Substitutions in a minibinder against ComK

The target was the bacterial competence protein ComK.

Target sequence: MSAQSRVILEDGSEITTPLRPYQLLQLSCRQYSSSIEERIFVAKRVAGIKGKVPVVIEPTSGLVFFPTMSPKRPECEWYAWSHVRDITSDPIESKGLVVTQNGHRIATNATSYVLRNQLKATGELVARFQQLNQSATLNS

Starting binder sequence: NFTPDDVKNIVDFLVESNDTDKEVEEVFKQYTSDQLERLIAYALLQAFAQSDTKSRKFLRLERLAEIAVKVLIQN

Co-folded model of the target and the binder:
């Protein structure tokens, strides 16, 4: 069975799995009794996001991931929103680097402009989800 | 029959246990590939939820995911 993804954890360690990144997200959504398609539909409706749609699995635990490109593409990379401290770039190239909360630098397949837009869109989406959850909690 | 609660309970139990790597491996061998995939996804997801990467829980989740992947590849 060949490797299908490289999972980089916050401590900088790596786990190579035979699962594709999208499969890992699908299984994660299933754990919360939903489908990734439903999560994407809600994100589009709530925040008006049309492409590169972030997936909110559990916002209070910081379990929110954003893609570098269309999730349908096999080279799409996913990043945990809460673990991103900063976005930098190679001074010679516009290739974006994710700086994690622990200071690890991860080279991405997207530009710094794409990554910063994804961070902004994801943060707005998380805020909207938290407002909806707080309203549901108060009403119950 | 293999519910989200089953997935959670299995991983949480193994996190709290002092089972050795070999004992954990034997436990994972009892599951199908589909079940292992769900256990792997959950362990990784919970590791991403941890703020303290030096904690026993984080290190245990990481190790459980590694062992489960090892077992999955052998299937």
């Amino acid at each position: 069975m060949s490797a299908q993804s490289r999972v980089i954890l916050e401590d900088g360690s790596e786990i190579t799995t035979p699962l594709r990144p999208y499969q890992l997200l699908q299984l994660s959504c299933r754990q919360y009794s939903s489908s990734i398609e439903e999560r994407i539909f809600v994100a589009k409706r709530v925040a008006g996001i049309k492409g590169k749609v972030p997936v909110v699995i559990e916002p209070t635990s910081g379990l929110v991931f954003f893609p570098t490109m269309s999730p349908k593409r096999p080279e799409c990379e996913w990043y945990a929103w809460s673990h991103v401290r900063d976005i930098t770039s190679d001074p010679i190239e516009s290739k974006g680097l994710v700086v994690t909360q622990n200071g690890h630098r991860i080279a991405t397949n997207a530009t710094s402009y794409v990554l910063r837009n994804q961070l902004k869109a994801t943060g707005e989406l998380v805020a909207r989800f938290q407002q909806l959850n707080q309203s549901a909690t108060l009403n119950s | 029959n293999f519910t989200p609660d089953d997935v959670k309970n299995i991983v949480d139990f193994l996190v709290e246990s002092n089972d050795t790597d070999k004992e954990v491996e034997e436990v994972f061998k009892q599951y199908t590939s589909d079940q292992l995939e769900r256990l792997i996804a959950y362990a990784l997801l919970q590791a991403f939820a941890q703020s303290d990467t030096k904690s026993r829980k984080f290190l245990r989740l990481e190790r459980l995911a590694e062992i489960a992947v090892k077992v999955l590849i052998q299937n």

All structures and outcomes here came from computation, and none was measured in an experiment.

The first mutant put F48P and A49E into the starting binder, which served as the template, meaning the best design so far. In binder helix 3, F48 lay against target V7, L9, F65 and H83, with a backbone hydrogen bond to H83, and A49 touched target L63. Predicted call: greatly reduced binding. No reliable bound structure emerged. Losing the aromatic ring, kinking the helix with proline or placing a charge beside a leucine could each have been responsible. The template stayed.

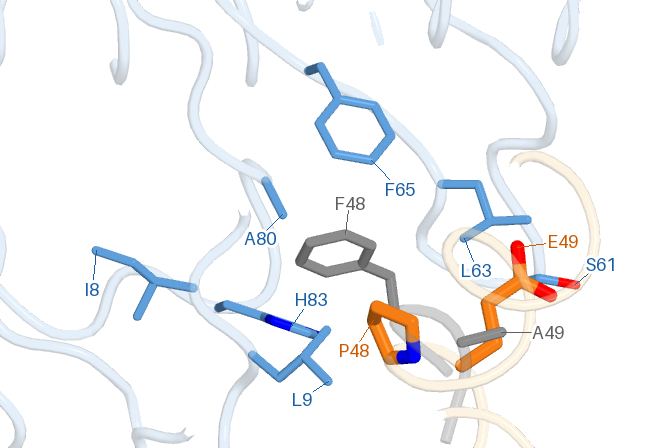
F48P and A49E overlaid on the template's pose, with old side chains in gray, new ones in orange and target residues, including L9, L63, F65 and H83, in blue. Dashes in these pictures mark polar contacts in a single prediction; the description keeps to bonds found in a majority of the models.

The next mutant combined E37Y and I40N in helix 3 with E62Y in helix 4. Binder E37 and I40 both touched target L19, while E62 touched target L9, hydrogen-bonded to S13 and sat near the like-charged D11. This binder was a far weaker predicted hit than the template. Its placement was too uncertain to read contacts from. A polar asparagine beside target L19 may have been costly, but the tyrosines could not be excluded.

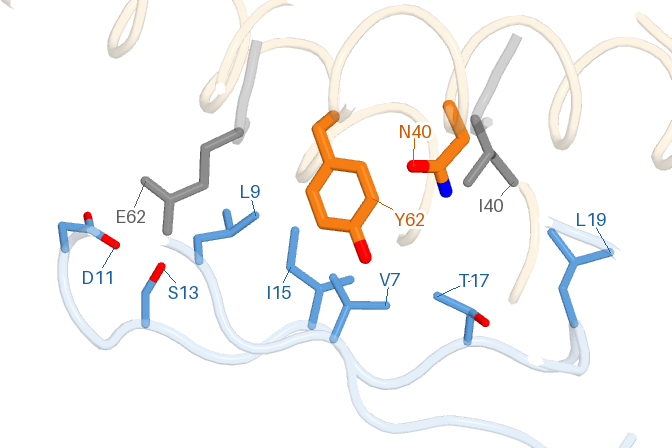
E62Y and I40N overlaid on the template's pose, near target L9, D11, S13 and L19.

Y42R, L45I and Q46P all fell in helix 3. Binder Y42 rested on target Q31, L45 sat among target S28, I57, L63 and F65, and Q46 grazed target Y32. The variant's modelled grip on the target loosened sharply, and no dependable complex was obtained. A mid-helix proline was a plausible cause, though the branching of isoleucine or the added positive charge might also have interfered.

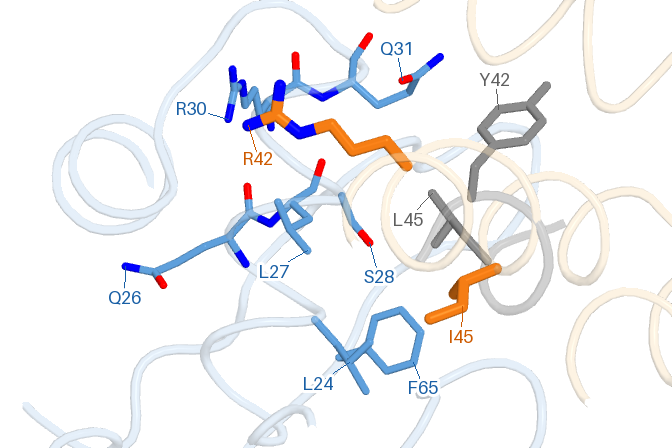
L45I and Y42R overlaid on the template's pose, near target S28, R30, Q31 and F65.

A49M and T53H changed the binder alanine that touched target L63 and a loop threonine lying against target E10 and D11. Honestly, the mutant looked like a wash in the prediction. M49 still met target L63, and H53 kept target E10 while trading D11 for a hydrogen bond to N102. Binder L45 gained target Y32 and lost F65. These exchanges may have cancelled out, and neither substitution was kept.

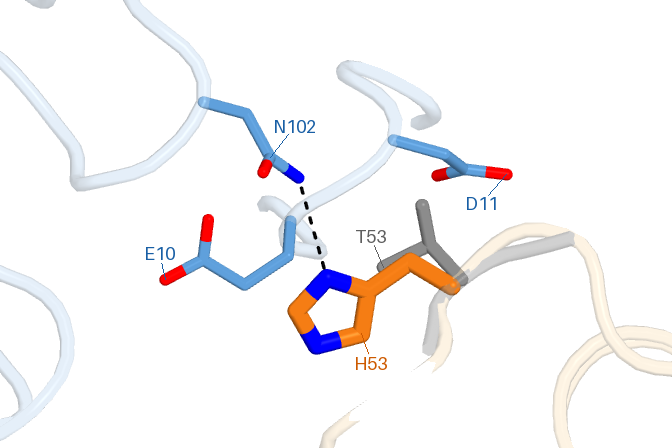
T53H with target E10, D11 and N102.

L45Y was paired with A47D. Binder L45 occupied the largely hydrophobic pocket around target I57, L63 and F65, and A47 only brushed target L9. Checked in silico, the pair looked like a major downgrade, with no trustworthy binding geometry. Tyrosine may have been too large for the pocket, and aspartate may have paid a price for bringing a charge close to nonpolar surface.

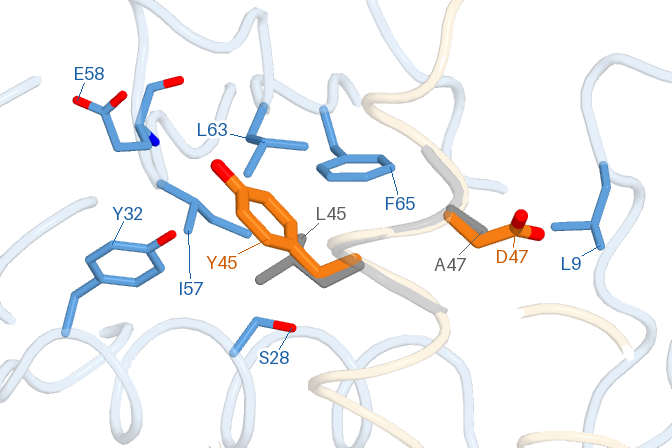
L45Y and A47D overlaid on the template's pose, near target L9, I57, L63 and F65.

L45A and F58T shortened the same pocket leucine and a helix 4 phenylalanine that lay on target L9 and D11. Predicted call: much weaker binding. The mutant could not be placed on the target with confidence. Both substitutions removed hydrophobic surface, which probably mattered, but their shares could not be separated.

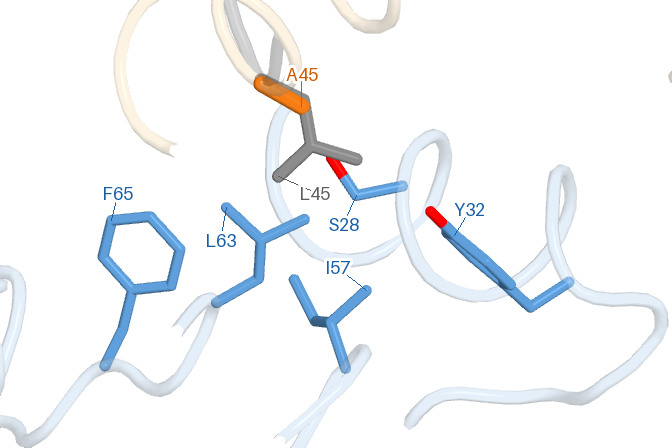
L45A overlaid on the template's pose, near target S28, Y32, I57, L63 and F65.

K8A and A49S came next. Binder K8, in helix 1, grazed target Q31, and A49 touched target L63. The binder with both was a weaker predicted hit than the template. A8 and S49 kept those contacts, while binder L45 lost target F65. That loss had also occurred without a net penalty in the A49M mutant, so it was an incomplete explanation. A serine hydroxyl may have suited the target leucine less well than alanine or methionine, though K8A remained a possible cause.

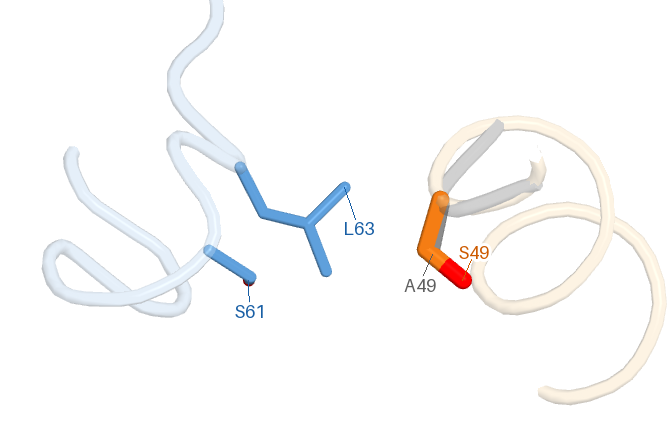
A49S with target S61 and L63.

E62K, R63A and I73K were made together in helix 4. Binder E62 contacted target L9 and S13 close to the acidic D11, R63 had no lasting target contact, and I73 brushed target P18. The variant's predicted grip tightened. K62 retained the contact with target L9 and the hydrogen bond to S13, and formed a salt bridge with D11. A63 stayed off the interface, and K73 skimmed target Q4, T16 and P18. Turning repulsion into attraction was the likeliest reason, although E62K was never tested alone. This mutant became the template, with all three substitutions carried forward.

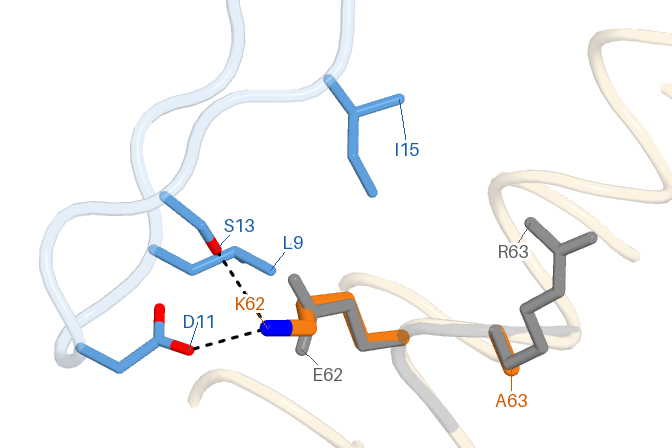
E62K and R63A with target L9, D11, S13 and I15.

N18D and E37Q altered a binder loop residue with no stable target partner and the glutamate lying on target L19. Frankly, the computed result looked like a draw. D18 found no partner either, and Q37 still lay on target L19, suggesting that this contact did not need a charge. The template was unchanged.

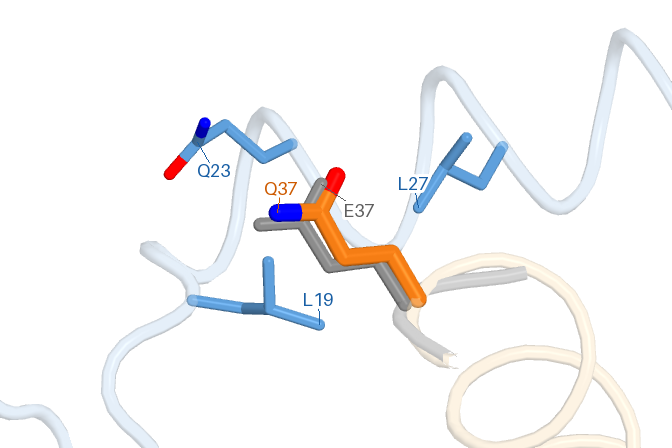
E37Q with target L19, Q23 and L27.

Y42F, Q46S and L72A trimmed binder side chains that, respectively, rested on target Q31, grazed Y32 and leaned on P18. Checked in silico, the set looked like a wash and was not kept. F42 held on to target Q31, whereas S46 and A72 had no persistent contacts. Binder V69 picked up target P18, L44 lost target L24, and K62 lost its hydrogen bond to target S13. The tyrosine hydroxyl seemed dispensable, and V69 may have partly covered for the missing leucine.

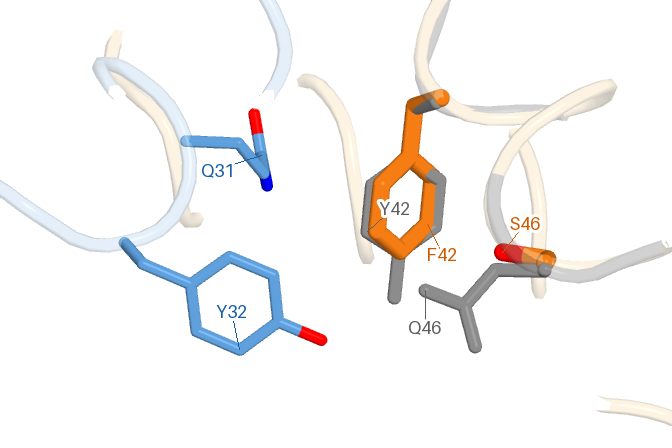
Y42F and Q46S with target Q31 and Y32.

L44Y and L45H replaced adjacent leucines in helix 3. Binder L44 touched target V7 and L24, and L45 filled its pocket, which in this template also included target Y32. Predicted call: severely reduced binding. There was no credible bound arrangement to inspect. Rigid, more polar rings probably fitted these hydrophobic sites poorly, though either substitution might have dominated.

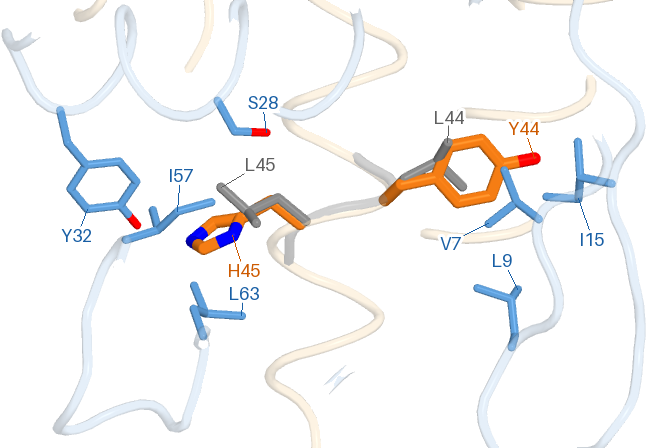
L45H and L44Y overlaid on the template's pose, near target V7, S28, Y32, I57 and L63.

E66R and Q74S were both in helix 4, where E66 lay against target I15 and Q74 made no regular target contact. This binder was a comparable hit to the template in the prediction. R66 kept target I15 and added a hydrogen bond to the backbone of E14, while S74 stayed unengaged. The new bond brought no evident gain, perhaps because it only replaced bonds to water. Neither substitution was retained.

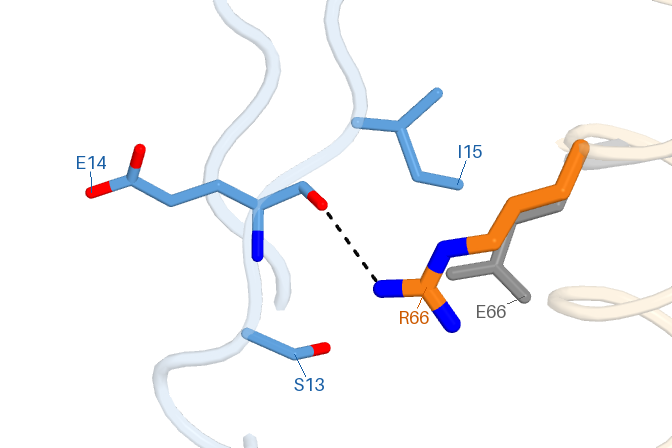
E66R with target S13, E14 and I15.

E37Q returned, this time with I40L. Both original helix 3 residues sat against target L19. The modelled grip of this variant tightened. Q37 stayed on target L19, while L40 only brushed target T17 and L19. Binder V69 gained target P18, and K62 lost its hydrogen bond to target S13. Since E37Q had been neutral alongside N18D, I40L was the likelier contributor, perhaps because leucine favors a helix more than isoleucine does. The contacts themselves did not explain the gain. Both substitutions entered the template.

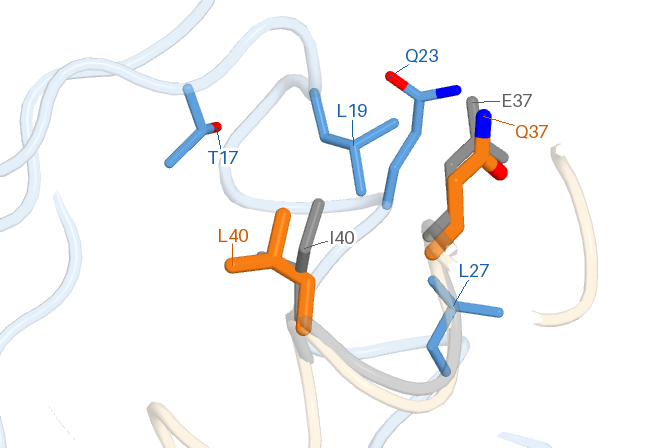
E37Q and I40L with target T17, L19, Q23 and L27.

V69P and N75Q changed a helix 4 valine touching target T17 and P18 and the binder's terminal residue, which had no settled contact. Honestly, the predicted effect looked like a wash. P69 kept both contacts, and Q75 made none. Proline may have been tolerated because the helix ended soon afterward. The template stayed.

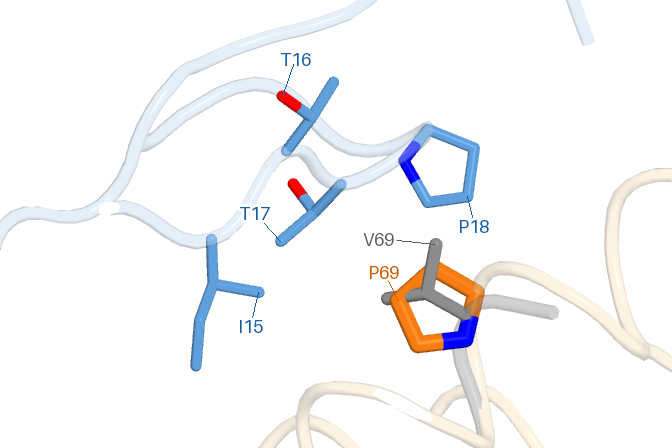
V69P with target I15, T16, T17 and P18.

P4L was combined with L45W. Binder P4, in helix 1, touched target Q31 and made a backbone hydrogen bond to it, and L45 sat among target S28, Y32, I57, L63 and F65. Checked in silico, this looked like a large downgrade. L4 preserved the interactions with target Q31 and also reached R30. W45 hydrogen-bonded to target S28 and the L24 backbone and touched L24, L25, S28, L63 and F65, but no longer Y32 or I57. Binder A49 lost target L63. Despite its new bonds, the bulky indole probably sat badly in the pocket, although P4L could have contributed.

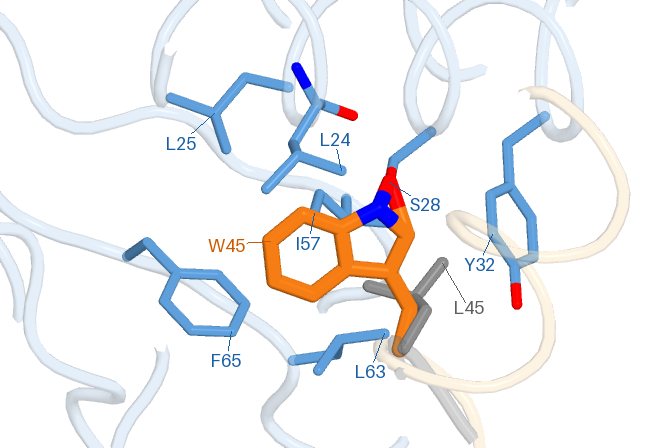
L45W with target L24, L25, S28, Y32, I57, L63 and F65.

Another mutant carried I10V, L40I and V69P. Binder I10 in helix 1 had no sustained target contact, L40 brushed target T17 and L19, and V69 lay on target T17 and P18. Predicted call: reduced binding. V10 remained off the interface, I40 grazed only target T17, and P69 kept only target P18. Because V69P had been tolerated before, the result fitted a preference for leucine at position 40, but I10V might also have disturbed the binder's own packing.

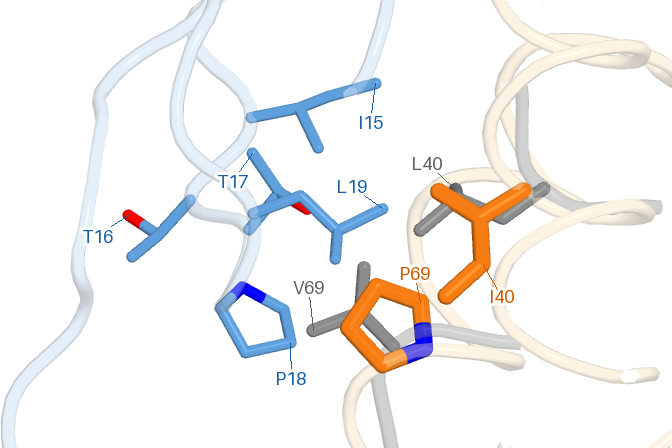
V69P and L40I with target T17, P18 and L19.

T20S was then tried with V69P and N75Q. Binder loop residues T20 and N75 lacked stable target contacts, and V69 touched target T17 and P18. The resulting binder was a predicted hit on a par with the template and did not replace it. P69 held both contacts, while S20 and Q75 gained none. With L40 in place, this proline again appeared tolerable.

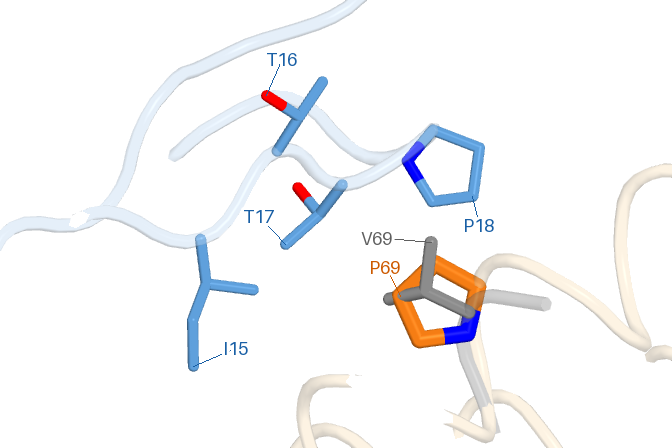
V69P beside target residues I15 through P18.

A43I and E66K changed a helix 3 alanine with no consistent target contact and the helix 4 glutamate lying on target I15. The variant's computed grip loosened, and the template stayed. I43 still had no target partner and K66 still touched target I15, so the contacts offered no explanation. Arginine had been tolerated at position 66, which argued against positive charge alone. The larger isoleucine may instead have crowded the binder's own helices.

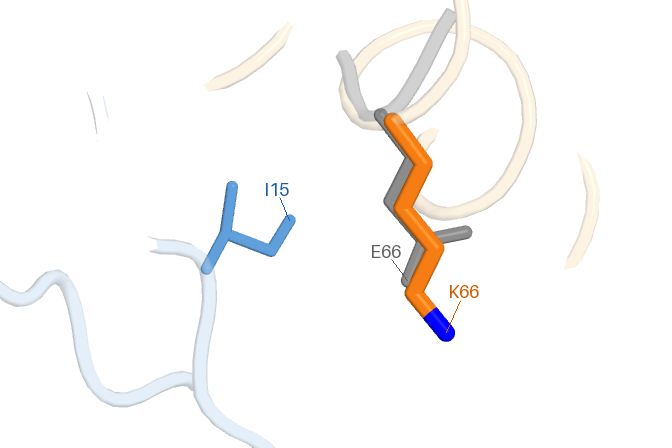
E66K with target I15.

The best design overall carried E37Q, I40L, E62K, R63A and I73K, and was predicted to bind far better than the starting binder. Its confidently modelled interface also included a salt bridge between binder D34 and target R30.

Final binder sequence: NFTPDDVKNIVDFLVESNDTDKEVEEVFKQYTSDQLQRLLAYALLQAFAQSDTKSRKFLRLKALAEIAVKVLKQN

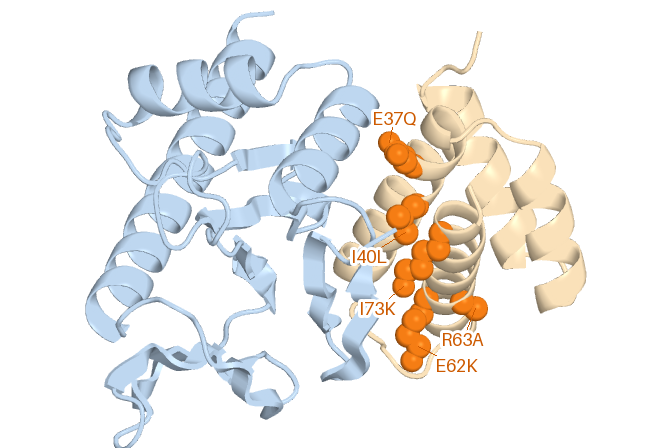
The whole final complex, with the target in pale blue, the binder in pale orange and side chains that differ from the start as orange spheres.

Overall, the predictions favored a hydrophobic face on binder helix 3: leucine at 44 against target V7 and L24, leucine at 45 in the pocket of target S28, Y32, I57, L63 and F65, phenylalanine at 48 against target V7, L9, F65 and H83, and a nonpolar residue at 49 beside target L63. Around that core, the best design kept binder P4, V7 and Y42 on target Q31, and binder F58 on target L9 and D11. The favored additions were lysine at 62, facing target D11, and leucine at 40, both inferred from combined substitutions.

Binder positions 37, 53, 69 and 72 appeared more forgiving, and phenylalanine was accepted at 42. The predictions disfavored every mutant that replaced L45, whether with a smaller, differently branched or aromatic side chain, as well as those that put proline into helix 3 or acidic or polar residues at 40, 47 or 49, though each carried other substitutions too. They favored preserving the hydrophobic fit and matching nearby charge over simply adding hydrogen bonds.